Mutating a minibinder against archaeal ribosomal protein eL18

The starting design is a helical minibinder of 67 residues, and its target is eL18, a protein of the large ribosomal subunit in Archaea. All structures and binding effects here are predicted by computation; none is measured in a laboratory.

Target sequence: MTRRNDKSNPRLAELIRLLKQTSRENEVEIWSDIASRLEKSRKNYAEVNVSKINRYAQEGETLIVPGKVLGSGVVEAGVTVAALSFSDAAVSKITEAKGQCISIEQLLSQNPKGSRTRILR

Starting binder: DNKTQIKIIERLIKIFEDIDDLKEMKFFIKEFLNLAKQSKDPEIKEIYYKQVGEMYQVIEKKKKAQQ

The binder's first helix lies across a helical face of the target. Binder T4, Q5, I8 and I9 gather around target S109 and P112, while binder K7, R11, L12, I15 and F16 span the surface from target E25 past L18 to R11 and E105. In the following loop, binder I19 rests on target P10. The second helix brings binder E24, F27 and F28 against target Q106. Each trial mutates the best binder so far, called the template, and is compared with it.

Trial 1 is I9V, in the first helix, where the isoleucine lies against target S109. The variant is predicted to engage the target about as strongly as the template does. Valine, one carbon smaller, only grazes S109, which suggests that this contact contributes little. The template keeps I9.

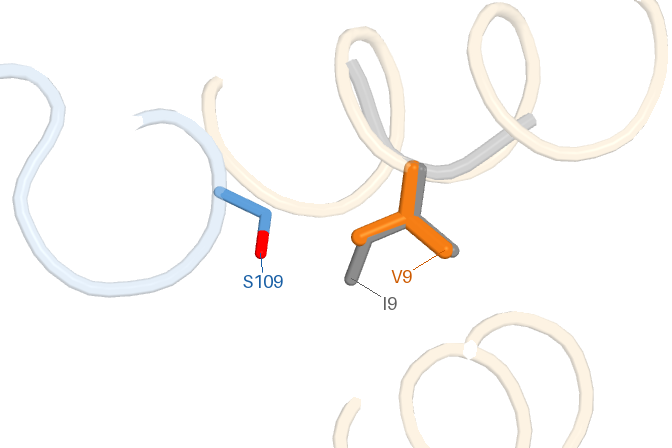
I9V beside target S109, with the old side chain in gray, the new one in orange and the target in blue. These views use one predicted model apiece and draw its polar contacts as dashes; the discussion ignores those that don't recur across predictions.

Trial 2 is I19R, replacing the loop residue that rests on target P10. Carrying I19R, the binder is predicted to bind far worse than the template, and I19 stays. No reliable pose emerges, so the new contacts are unknown. Arginine may be a poor partner for the nonpolar proline ring, especially with the positive charge of target R11 next door.

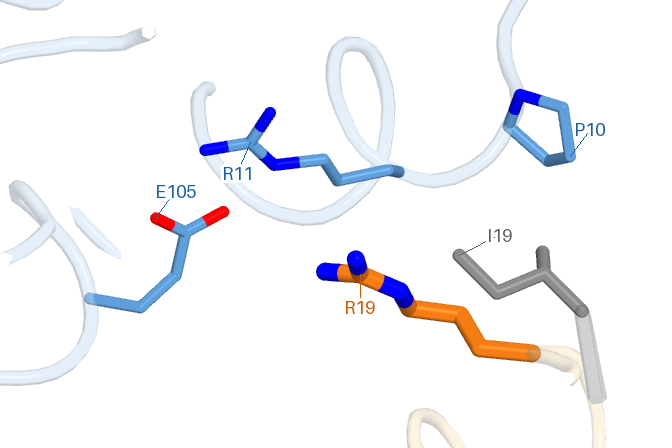
I19R overlaid on the earlier pose, with target P10, R11 and E105.

Trial 3 pairs K7S with L12W in the first helix. The lysine forms a salt bridge with target E25, and the leucine sits against target L18 and E105. The predicted effect on affinity is strongly detrimental, and neither mutation is kept. The variant cannot be placed with confidence. The lost charge pair or crowding by tryptophan could be responsible, but this trial cannot separate them.

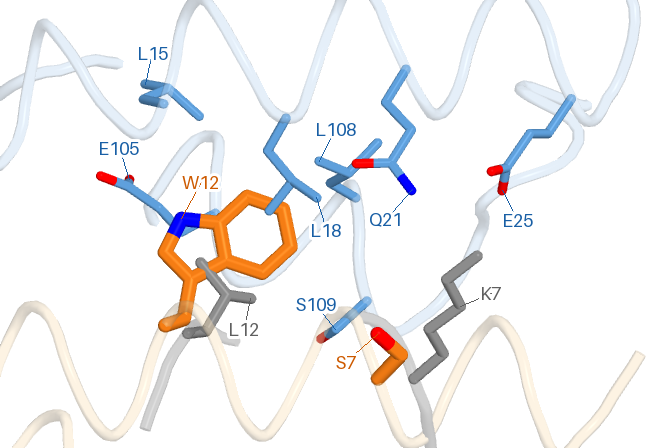
K7S and L12W overlaid on the earlier pose, with target residues including L18, E25 and E105.

Trial 4 is F28L, in the second helix, where the ring leans on target E105 and Q106. In the prediction, F28L seems highly unfavorable to binding, so the template is unchanged. The bound arrangement becomes uncertain. Since leucine is also hydrophobic, the position probably needs the reach or flat face of phenylalanine.

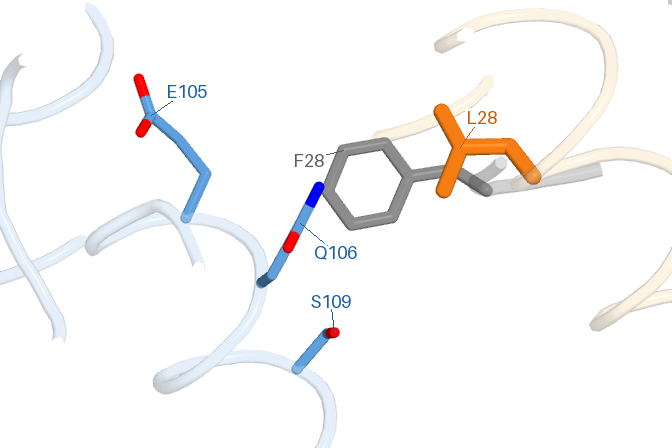
F28L overlaid on the earlier pose, with target E105, Q106 and S109.

Trial 5 is I8S, at a first-helix residue nestled among target L108, S109 and P112. The variant's predicted binding underperforms the template by a wide margin, and I8 is retained. The binder shifts, the serine hydrogen-bonds to target R17, and binder T4 and Q5 lose their hold around target S109 and P112. The isoleucine likely anchors this end of the helix on a largely nonpolar patch that a small polar side chain cannot cover.

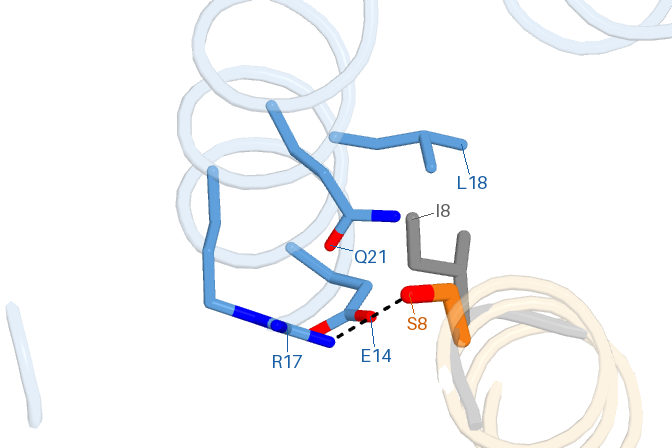
I8S with target E14, R17, L18 and Q21, the earlier binder overlaid on the new pose.

Trial 6 combines L12F and E31H. The leucine contacts target L18 and E105, while the glutamate, in the second helix, just brushes target Q110. The computed affinity of the pair trails far behind that of the template, and both are dropped. There is no dependable pose to inspect. Both variants with an aromatic residue at binder position 12 fare badly, hinting at limited room, although each carries a second mutation.

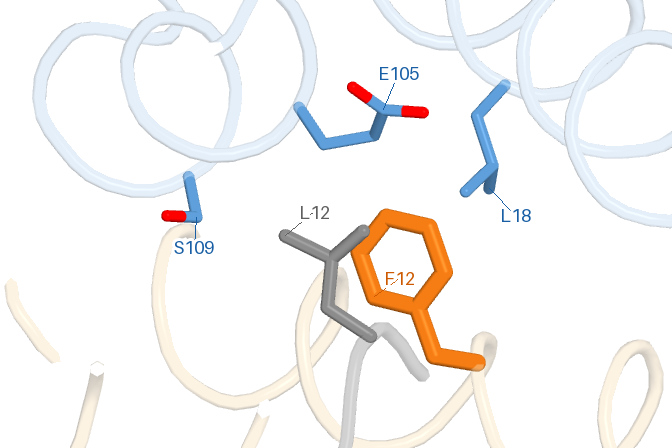
L12F with target L18, E105 and S109.

Trial 7 is L35N, at a second-helix position with no persistent target contact. The variant is predicted to engage the target more strongly than the template does, and it becomes the new template. The asparagine hydrogen-bonds to target Q106 and Q110 and lies against the latter. An amide can both donate and accept hydrogen bonds, which plausibly suits these glutamines. The pose also shifts: binder I15 gains target R11 and E105, and binder D18 reaches target P10, while binder I9 leaves target S109 and binder L12 leaves target L18. Some of the gain may come from this reseating.

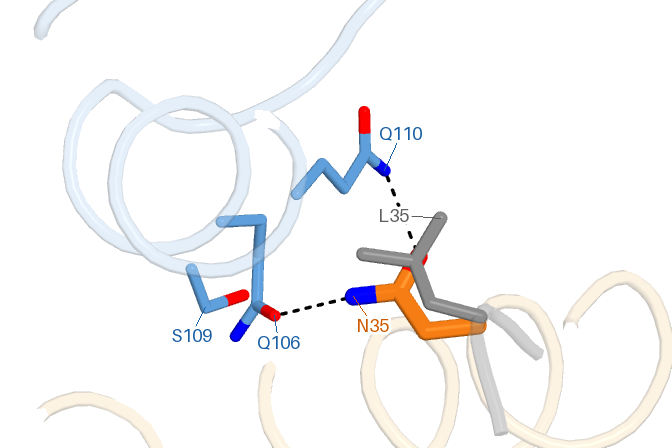
L35N with target Q106, S109 and Q110, the earlier binder overlaid on the new pose.

Trial 8 is N35S, replacing the asparagine now bonded to target Q106 and Q110. Carrying N35S, the binder is expected to bind worse than the template, so N35 remains. Serine still hydrogen-bonds to both glutamines but loses the close packing against Q110. The advantage of asparagine therefore seems to involve its size as well as its polarity.

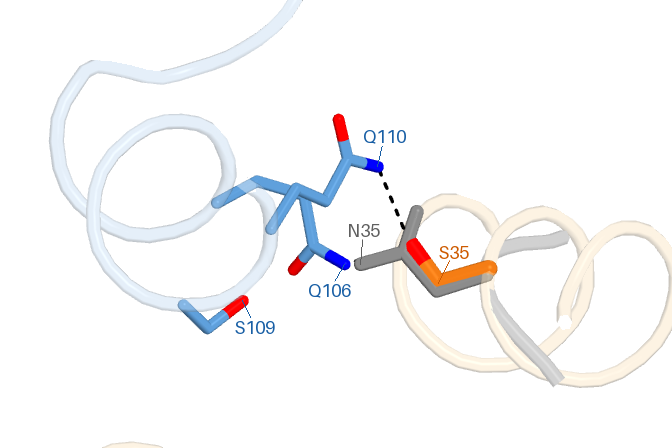
N35S with target Q106, S109 and Q110.

Trial 9 is E24R, in the second helix. In the current pose, this glutamate forms a salt bridge with target R11. The modelled effect on affinity is severely detrimental, and E24 stays. The new arginine puts a positive charge near target R11, and binder F28 loses contact with target R11 and E105. Turning attraction into repulsion probably unsettles the neighboring packing too.

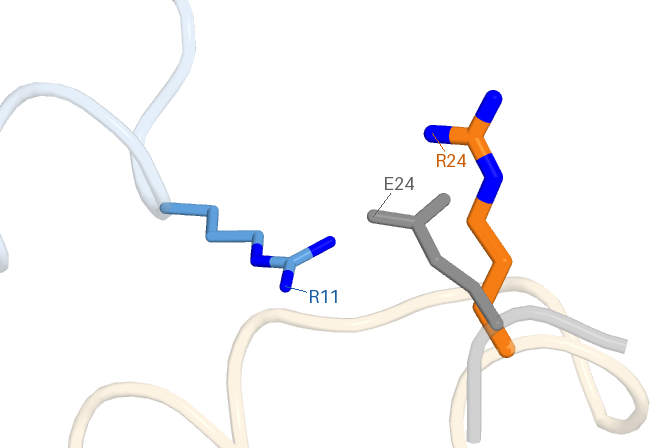
E24R with target R11.

Trial 10 is F28E, at the ring that now lies against target R11 and E105. Placed in the template, F28E seems very unfavorable to predicted binding, and it is discarded. The glutamate only skims target S103 and Q106, while target R11 loses its packing with binder I19 and its salt bridge with binder E24. An acid might look suitable near an arginine, but target E105 is also close, and the ring likely serves to cover the nonpolar stems of both charged residues.

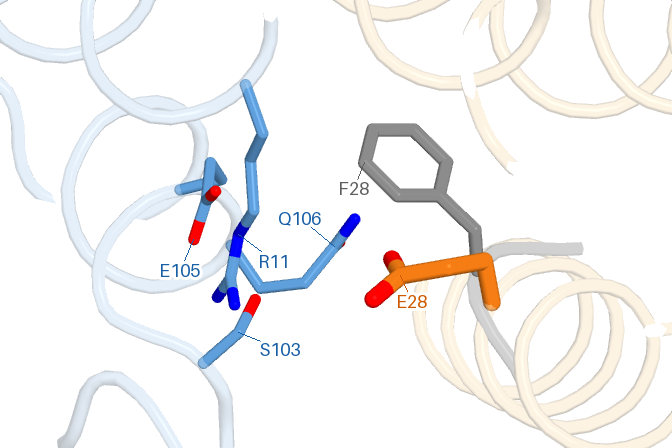
F28E with target R11, S103, E105 and Q106.

Trial 11 combines I15V and E31Q. The isoleucine touches target R11, E14, L15 and E105. The glutamate now hydrogen-bonds to the backbone and side chain of target S103, on a strand, and rests against target Q106. The variant's computed binding greatly underperforms the template, and the pair is not adopted. Valine keeps only target E14 and E105, while glutamine lies against target I102 and Q106 without bonding to S103. Either the reduced packing or the missing hydrogen bonds could explain the drop.

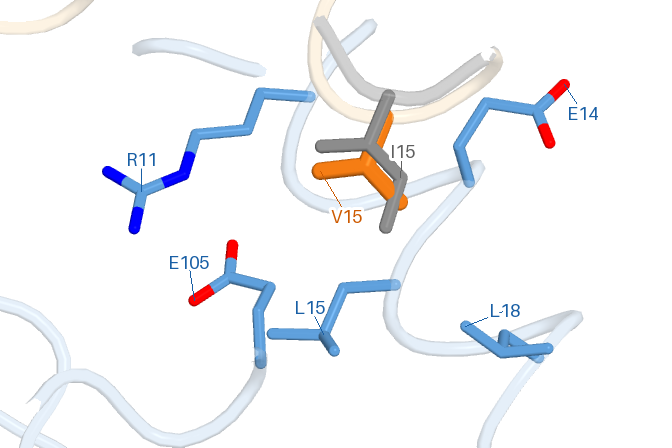
I15V with target R11, E14, L15, L18 and E105.

Trial 12 makes F27W and E31I together in the second helix. The phenylalanine scarcely reaches target C101, and the glutamate holds target S103 as before. The predicted affinity falls far short of the template's, so neither carries forward. No trustworthy pose is available. An isoleucine side chain cannot hydrogen-bond to S103, which is a plausible cause, but the bulkier tryptophan may also interfere.

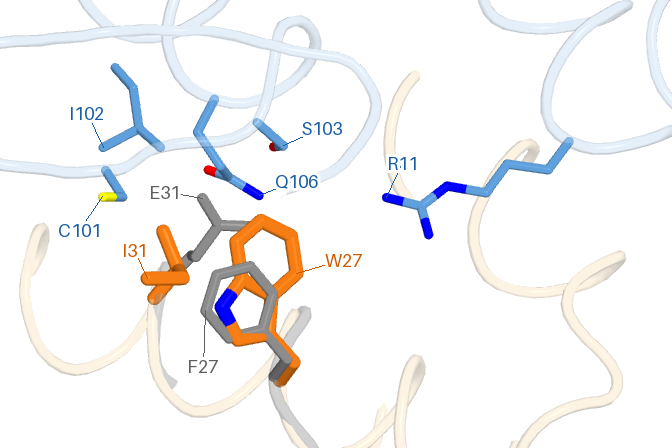
F27W and E31I overlaid on the earlier pose, with target R11, C101, I102, S103 and Q106.

Trial 13 combines I15V with I47A. Binder I15 touches target R11, E14, L15 and E105, while binder I47, in the third helix, has no lasting target contact. This variant is predicted to engage the target more strongly than the template does, and both mutations carry forward. Valine again keeps target E14 and E105, and alanine stays off the interface. Binder L12 regains target L18, binder K14 meets target E14, and binder R11 trades its hydrogen bond to target Q21 for packing. Binder K7 loses its salt bridge to target E25.

These contacts do not clearly explain the gain, and neither mutation can be credited alone. Valine is evidently acceptable in this combination, however, which casts suspicion on E31Q in trial 11.

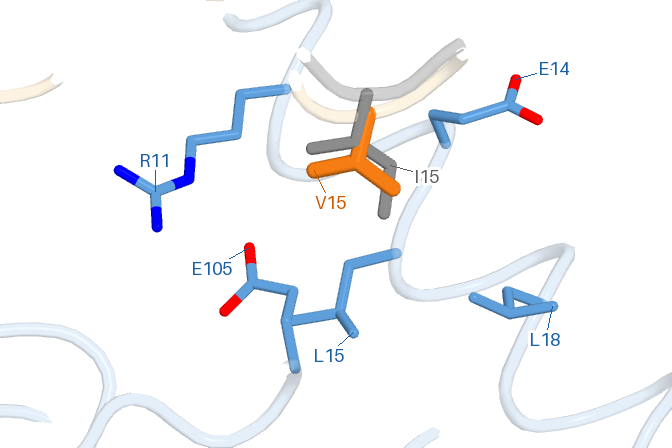
I15V in trial 13, with target R11, E14, L15, L18 and E105.

Trial 14 is D18A, at the end of the first helix. The aspartate lies against target P10 and R11, close to the negative charge of target E14. Carrying D18A, the binder is predicted to bind better than the template and replaces it. Alanine keeps the P10 contact, though binder K14 no longer touches target E14. The likely benefit is relief from repulsion between the acids, with a methyl group left to meet the proline.

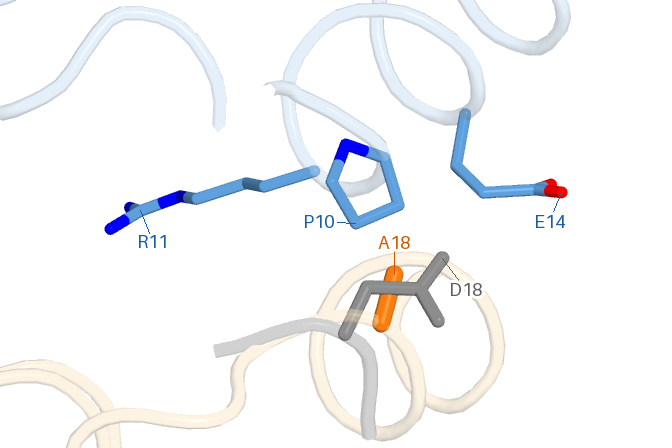
D18A with target P10, R11 and E14.

Trial 15 is F28Y, adding a hydroxyl to the ring that covers target R11 and E105. The expected effect on affinity is strongly detrimental, and the template keeps F28. Tyrosine hydrogen-bonds to the backbone of target Q106, and the pose moves. Binder V15, A18 and I19 lose target E105, P10 and R11, respectively. Accommodating the hydroxyl apparently costs more in packing than the new bond returns.

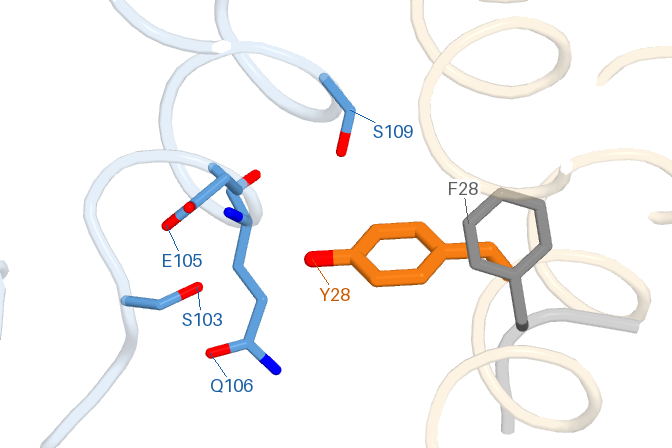
F28Y with target S103, E105, Q106 and S109, the earlier binder overlaid on the new pose.

Trial 16 is F28R, at the same contact with target R11 and E105. As modelled, F28R seems highly unfavorable to binding, and it is set aside. The arginine settles against target S103 with its charge near target R11, so repulsion probably compounds the loss of the ring. Taken with leucine, glutamate and tyrosine, this suggests a site that prefers a flat, wholly nonpolar side chain.

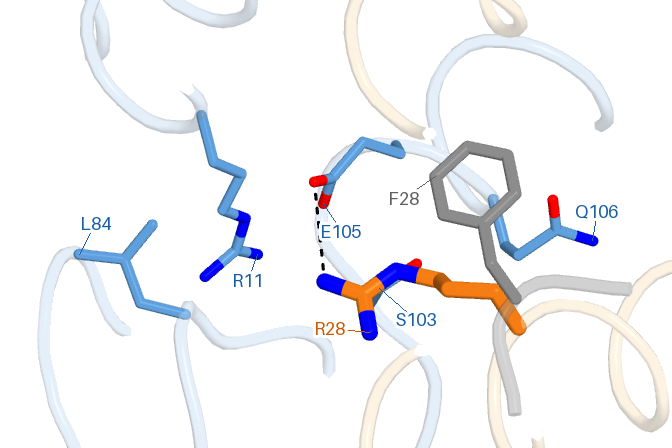
F28R with target R11, L84, S103, E105 and Q106.

Trial 17 pairs A18V with F32L. The alanine touches target P10, and the phenylalanine, in the second helix, leans on target Q106. The variant's predicted binding underperforms the template by a large margin, and neither mutation is kept. Neither new side chain holds a steady target contact. The binder shifts, drawing its I8 away from target T22 and L108. Extra bulk at position 18 or loss of the ring at position 32 could be the cause.

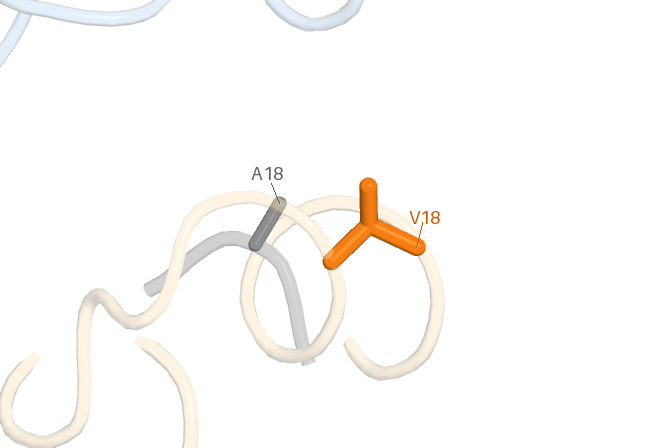
A18V, with the earlier binder overlaid on the new pose and no target residue near enough to draw.

The best design overall is the template from trial 14, carrying I15V, D18A, L35N and I47A. It is predicted to bind far better than the start, and its interface is modelled with confidence.

Final binder: DNKTQIKIIERLIKVFEAIDDLKEMKFFIKEFLNNAKQSKDPEIKEAYYKQVGEMYQVIEKKKKAQQ

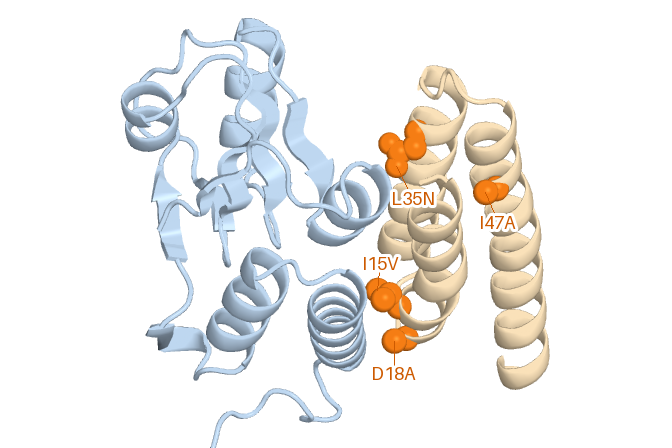
The final complex, with the target in pale blue, the binder in pale orange and side chains that differ from the start as orange spheres.

Along the binder's first helix, the predictions favor aliphatic side chains: isoleucine at position 8 against target T22, L108, S109 and P112, alanine at 18 against target P10, and isoleucine just beyond, at 19, against target R11. Binder L12 and V15 fill the stretch between, though the evidence for them comes only from paired mutations.

Along the second helix, they favor glutamate at 24 to pair with target R11, phenylalanine at 28 to cover target R11 and E105, and asparagine at 35 to bond with target Q106 and Q110. Glutamate at 31, bonded to target S103, and phenylalanine at 32, against target Q106, also look worth preserving, although neither is tested alone.

The predictions argue against positive charge near target R11, an acid at binder position 18 beside target E14, a small polar residue at binder position 8 and, less certainly, aromatic bulk at position 12. They also caution against gaining a hydrogen bond at the expense of established packing, particularly at binder position 28, where even close relatives of phenylalanine are predicted to bind far worse.